# A minibinder against RNase HI

The target is RNase HI from Abyssicoccus albus.

Target sequence: MAIIYIDAATHNQKGPTAISYVINNNNQKYIQSKYVGDQFDNHEGEWLALINALEYAELLSIESVIVYTDSKVVADSMEKDQLKHSKYEGFHLKAKLIAHRFELCLVNWSARKKNKEADLHAKQCLYEAMHSLSERNQNSSSSQDKLKD

Starting binder: QLSGLSPSEQRYYRKIARFFRRRIRRGGRSPEERRQMELFLREFKRRAARRYSRRFRRVLDALLRRFRRQ

Predicted starting complex, target first:
């Protein structure tokens, strides 16, 4: 069993995005954050946070989870079988497919102040990534590989 | 027992029943495991109150009482 808090941080409405998740598994706590790319809106970031958190929980062999998110859109969408006519349909389908592999997977909304740790880690990761990107643009232009999984 | 419930209610009930069955036969629980179990119980009820019928909520409460006696 685990309790998971997820968050994402996106620069502006669409741009550089980092995600975080905090996994509490009995007495063990796992904190991960990563930069996921520079062409995501804030909702896409929240979906990526969910997907990556569930994939990491699978790597930890966790069978049942409750995920808390401050994205009401993500929480409400996970209660639906389909998102018709949504640009987030692909994210929703992927999240649902992963969630079905769990014994139990509940995705619930929670207030931002209860999610402070995940929020802080996502923002710090974004800040660090944006500084690293600025330094690379000064030295040379190259495609940046996104960390997925 | 479950015949008056929708297919989705029956599926959710069976998942919750399995969750408890697998954990009854593990012996004693640590304080942290009990705390997490209580969070799961709370969230099961919360989702049922938001999404499912009054009949389902009564059936779930009966299941949860049976689990606590074990």
């Amino acid at each position: 069993m685990a309790i998971i808090y997820i968050d994402a941080a996106t620069h502006n409405q669409k741009g550089p995005t980092a995600i975080s998740y905090v996994i509490n598994n009995n007495n063990q706590k796992y904190i991960q954050s990563k930069y996921v790319g520079d062409q995501f809106d804030n909702h896409e970031g929240e979906w990526l946070a969910l997907i990556n958190a569930l994939e990491y929980a699978e790597l930890l062999s966790i069978e049942s989870v409750i995920v808390y998110t401050d994205s009401k859109v993500v929480a409400d969408s996970m209660e639906k079988d389909q998102l018709k006519h949504s640009k987030y349909e692909g994210f929703h389908l992927k999240a649902k497919l992963i969630a079905h592999r769990f014994e139990l997977c509940l995705v619930n909304w929670s207030a931002r102040k209860k999610n402070k740790e995940a929020d802080l880690h996502a923002k710090q990761c974004l800040y660090e990534a944006m500084h690293s990107l600025s330094e690379r643009n000064q030295n040379s232009s190259s495609s940046q590989d996104k960390l997925k999984d | 027992q479950l015949s008056g419930l929708s297919p989705s209610e029956q599926r959710y009930y069976r998942k919750i029943a399995r969750f408890f069955r697998r954990r009854i036969r593990r012996g004693g629980r640590s304080p942290e495991e009990r705390r997490q179990m209580e969070l799961f119980l709370r969230e099961f009820k919360r989702r049922a109150a938001r999404r499912y019928s009054r009949r389902f909520r009564r059936v779930l409460d009966a299941l949860l009482r049976r689990f606590r006696r074990q």

All structures and binding effects here are computed, not measured.

## Contacts along both binder helices

Carrying S8K, R11E and F44I, the binder is predicted to bind better than the starting design. On helix 1, previously idle positions engage: K8 forms a salt bridge with target D81, and E11 grazes target H100. On helix 2, the smaller I44 keeps target L104 but gives up L106. Their contributions can't be separated, and all three carry forward in the current lead.

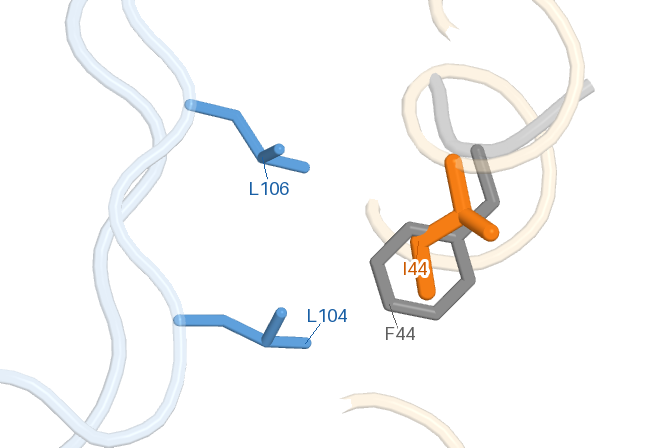
F44I beside target L104 and L106, with the old side chain gray, the new one orange and target residues blue. Here and below, any dashes link polar atoms that lie close in one sampled model; a bond that most other predictions lack is treated as absent in the text.

With I16L and E43L in place, predicted binding is far weaker than for the current lead. Binder L16 sits closer against target L104, while L43 still meets target I66 and Y68 but cannot hydrogen-bond to Y68 and N108. Losing those bonds is a plausible cost, though L16 may contribute.

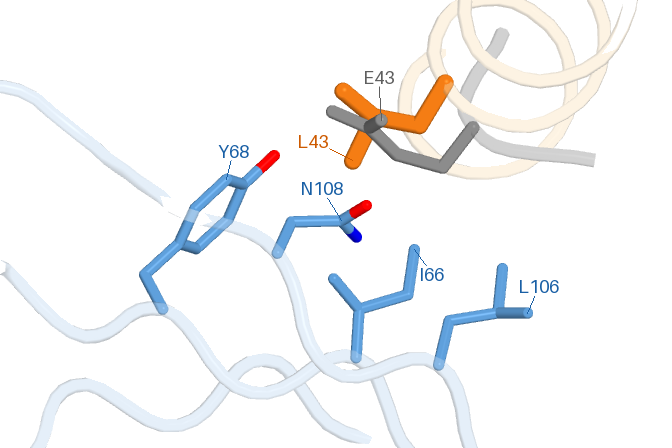
E43L among target I66, Y68, L106 and N108.

The next candidate has R47G and R51N, and its predicted affinity is about unchanged. Binder position 47 lets go of target C105 and L106, and position 51 trades target E79 for N108 and W109. The pose shifts and binder K8 pairs with target D76 instead, perhaps compensating. The current lead stays.

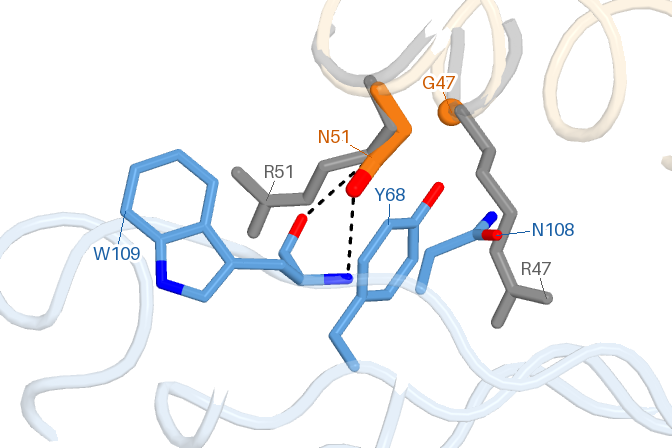
R51N and R47G near target Y68, N108 and W109, with the old binder laid onto the new pose.

The F40T, R42K and R51M form is predicted to grip the target far less tightly. Binder F40, on helix 2, spans target M1 and the strand residues I3, S64, V65 and I66; threonine reaches only M1. Binder M51 loses the salt bridge to target E79, and position 42 stays unengaged. Vacating that largely hydrophobic patch is the likeliest problem.

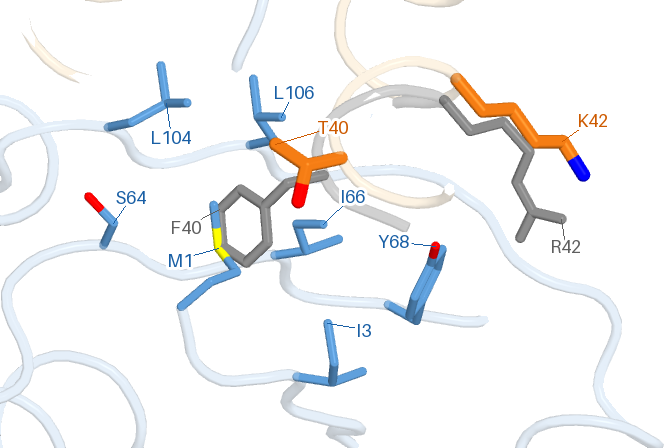
F40T and R42K with target M1, I3, S64, I66 and Y68.

## The edges of the interface

Carrying K8Q and E11A, the binder is predicted to bind like the current lead, which is retained. The bridge to target D81 and the light contact with H100 disappear, while binder K15 finds the backbone of target F102. Neither lost contact looks essential.

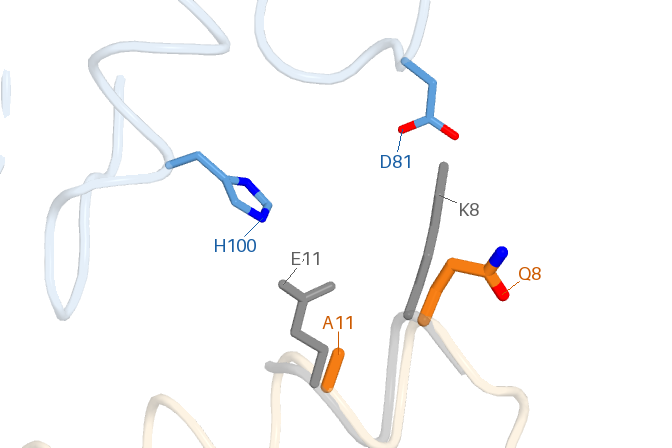
K8Q and E11A with target D81 and H100.

With K8E, E32R and I44L in place, modelled binding is weaker. Binder R32 adds a hydrogen bond to the backbone of target loop residue N26, and L44 contacts target L106 instead of L104. Binder E8 loses target D81, but that loss was tolerated with glutamine, so charge repulsion or the other substitutions may be responsible.

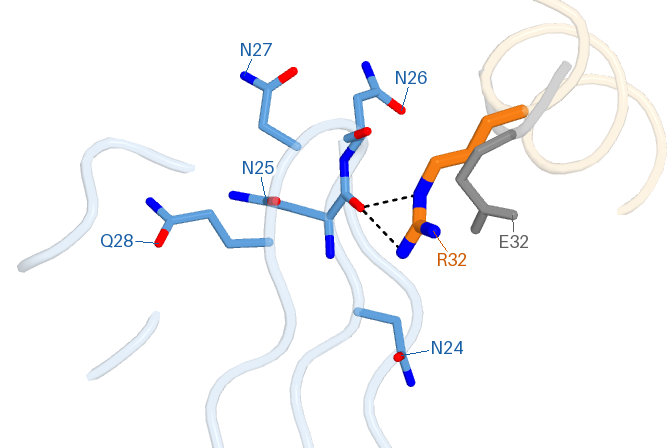
E32R beside target N24 through Q28.

Next come K8M, R18N and L39F, and predicted affinity falls. Helix 1 loses its salt bridges from position 8 to target D81 and from position 18 to target E103. Binder F39 keeps target I3 and adds Y68, but this broader contact apparently does not make up the difference.

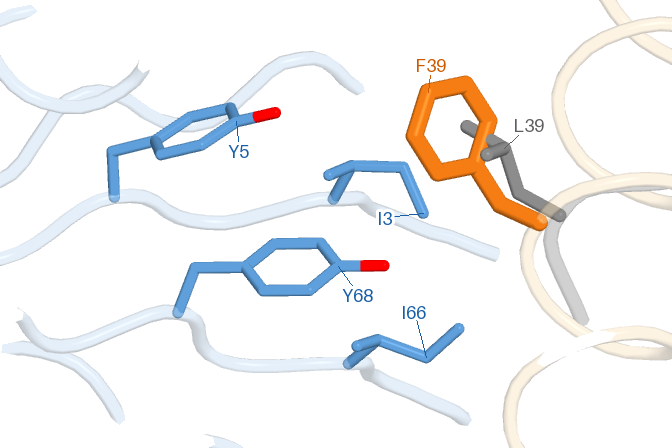
L39F with target I3, Y5, I66 and Y68.

## The target's strands and neighboring acidic loops

The Q36Y, E43Y and R47Y form is expected to hold the target far less tightly. All three tyrosines find partners: Y36 bonds to the target backbone at M1, N24 and N26, Y43 lies against target I3 and Y68, and Y47 bonds to target E79 instead of C105. However, binder E43's hydrogen bonds vanish, and binder E32 and L39 lose contacts, suggesting that the rings crowd helix 2.

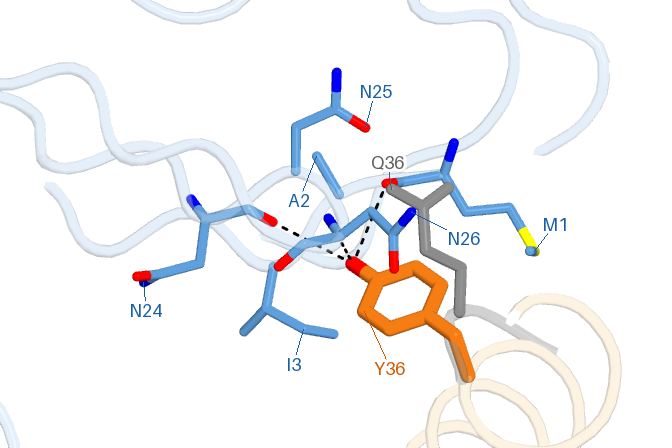
Q36Y near target M1, I3, N24 and N26, with the old binder laid onto the new pose.

Carrying R23L and E43F, the binder is predicted to bind worse than the current lead. Binder position 23 swaps a salt bridge with target E103 for nonpolar contact with M1. Binder F43 covers target I66, Y68 and N108 without hydrogen bonding, again hinting that this spot prefers an acceptor.

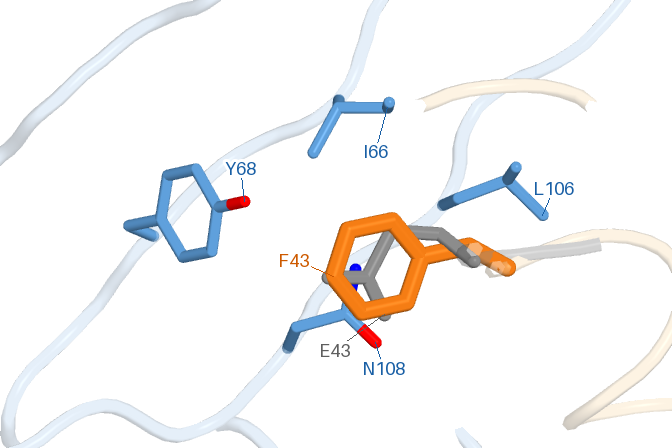
E43F among target I66, Y68, L106 and N108.

With F19M and R22P in place, computed binding is much weaker. Binder M19 keeps the ring's contacts with target M1, S64 and L104 but loses E103. Proline removes the bridges to target E63 and E103 and, lacking a backbone amide hydrogen, probably also strains helix 1.

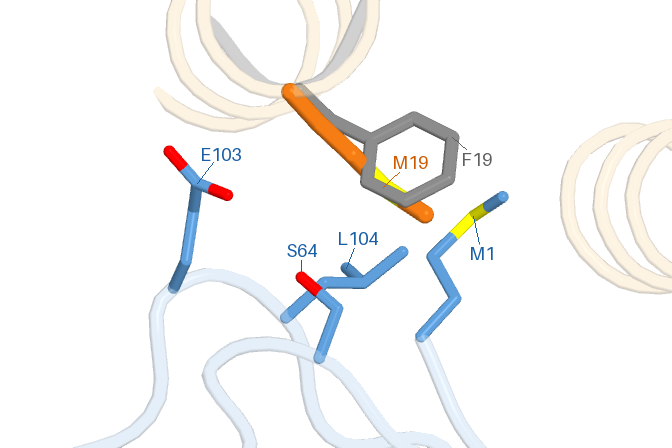
F19M with target M1, S64, E103 and L104.

For Q36N, F40A and E43L, predicted affinity drops. The shorter binder N36 misses the backbone of target N24, A40 reaches only target M1, and L43 again forfeits its predecessor's hydrogen bonds. The decline is milder than with I16L and E43L, a difference the contacts don't clearly explain.

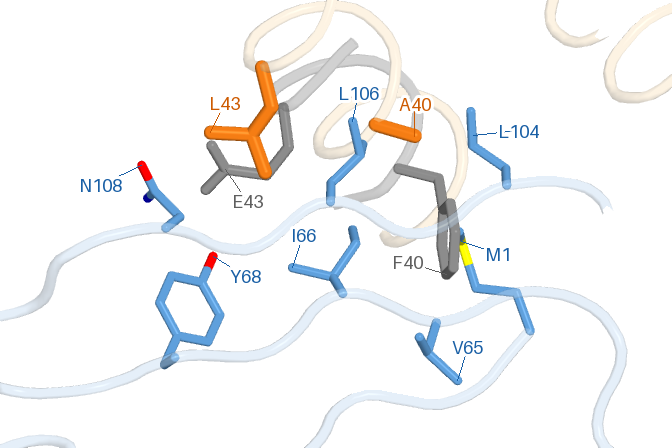
F40A and E43L with target M1, V65, I66, Y68 and N108.

The R22K, L39R and F40H form has a far looser predicted grip. Binder K22 preserves the bridges to target E63 and E103, and R39 still meets target I3. Binder H40 hydrogen-bonds to target S64 but loses I3 and V65. Bringing polarity and charge against the hydrophobic strand surface is probably costly.

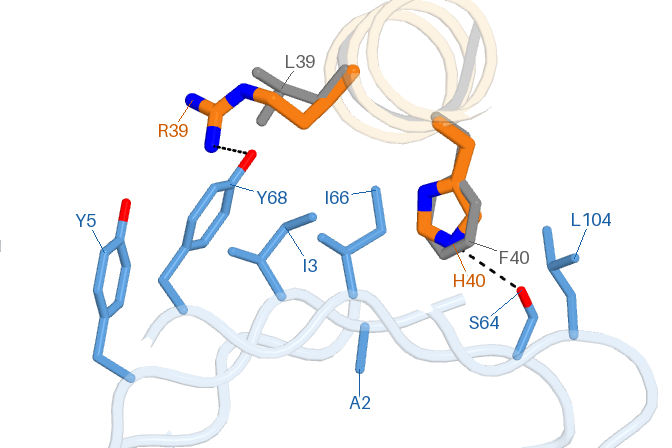
F40H and L39R with target I3, S64, I66 and Y68.

## Along helix 2

Carrying Q36A and R42Q, the binder is expected to bind about as well as the current lead, which stays. Alanine keeps target M1 but drops I3 and the backbone bond to N24, so those contacts seem dispensable. Binder position 42 has no steady partner either way.

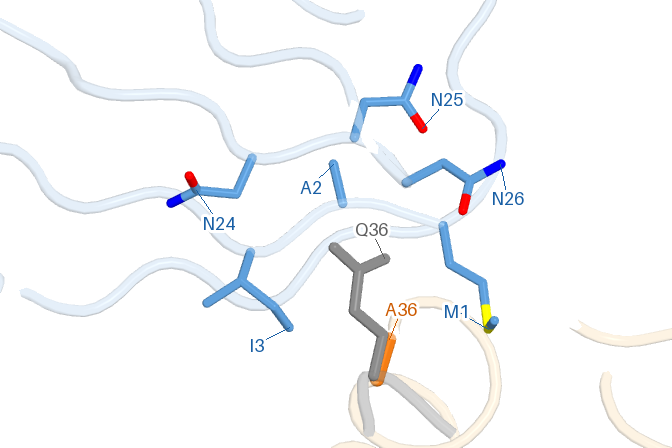
Q36A near target M1, I3, N24 and N26.

With I16M, F40Y and R51V in place, predicted binding is far weaker. Binder Y40 keeps phenylalanine's contacts and adds hydrogen bonds to the target backbone at A2, S64, V65 and I66. Binder M16 rests against target L104, and V51 loses the bridge to target E79. The contacts don't explain so large a loss; burying the hydroxyl or altering position 16 might.

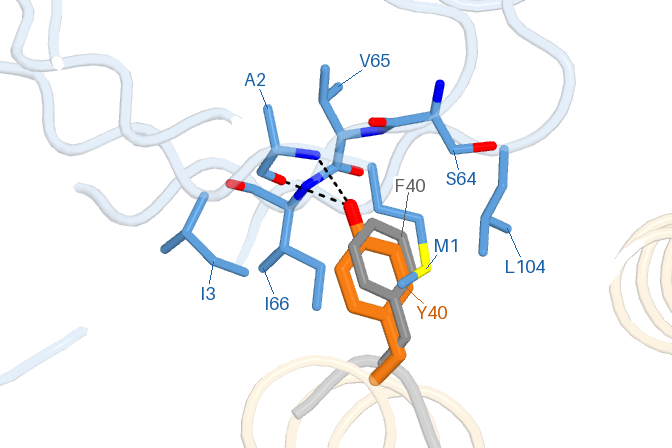
F40Y among target M1, A2, I3, S64, V65, I66 and L104.

The candidate with R22L and F40D shows a large fall in predicted affinity. Binder L22 abandons target E63 and E103 for M1. The pose is different, with binder D40 hydrogen-bonding to target Y68 and N108, plausibly because a carboxylate is expensive to bury where the ring sat.

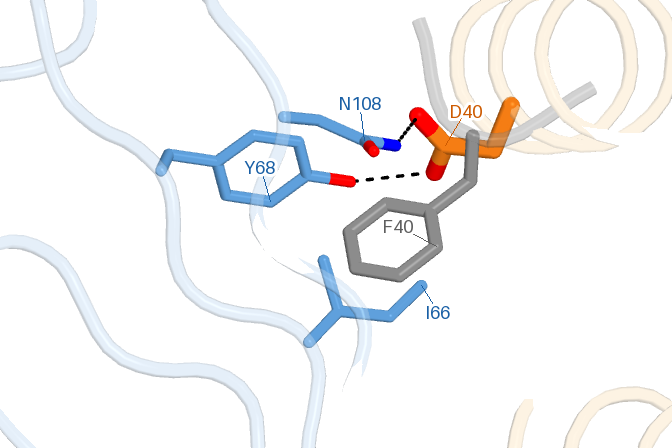
F40D with target I66, Y68 and N108, with the old binder laid onto the new pose.

The E33F and R51Q form is predicted to grip the target more tightly. Binder E33 only brushes target M1 and N26, whereas F33 settles against M1. Binder Q51 stays against target E79 without the salt bridge. Extra nonpolar cover for the methionine is a reasonable explanation, though neither substitution is tested alone. Both are kept.

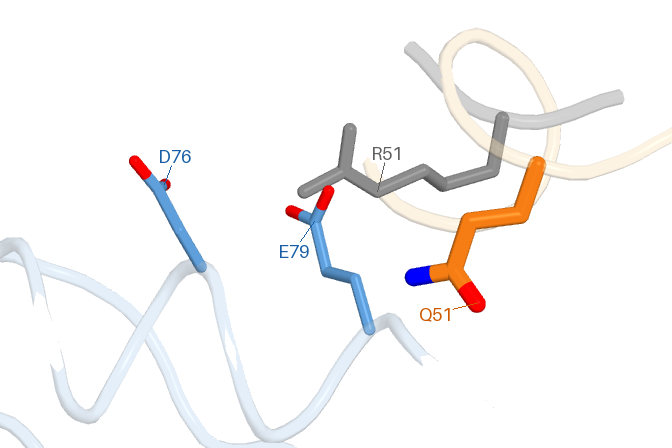
R51Q beside target D76 and E79.

## The whole interface

The best design carries S8K, R11E, E33F, F44I and R51Q. It is predicted to bind far better than the start, with a confidently modelled interface.

Final binder: QLSGLSPKEQEYYRKIARFFRRRIRRGGRSPEFRRQMELFLREIKRRAARQYSRRFRRVLDALLRRFRRQ

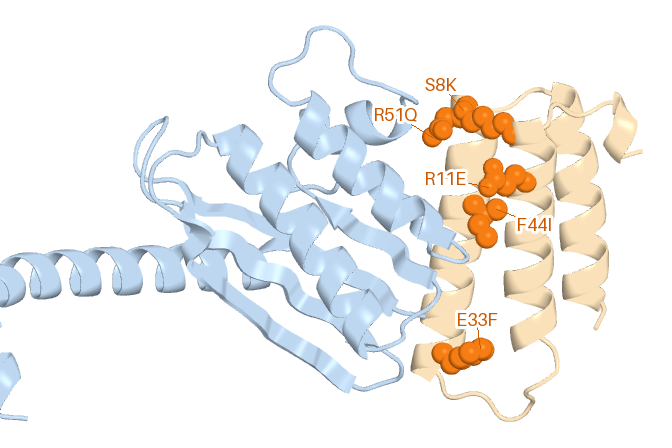
The final complex, with the target pale blue, the binder pale orange and side chains that differ from the start as orange spheres.

The predictions favor a nonpolar center with polar partners around it, although every candidate combines substitutions, so each preference is an inference. At the center, they favor phenylalanine at binder position 40, against target M1, I3 and S64 through I66, supported by binder F19, F33 and I44 around target M1 and L104. Alongside, they favor binder E43 as a hydrogen-bond acceptor for target Y68 and N108, and positive side chains at binder positions 18, 22 and 23 facing target E63 and E103.

Binder positions 8, 11, 36, 42, 47 and 51 tolerate some change, and position 51 needs no charge. The predictions argue against a smaller or more polar residue at binder position 40, a hydrophobic or aromatic one at 43, and loss of the basic patch on helix 1, particularly to proline.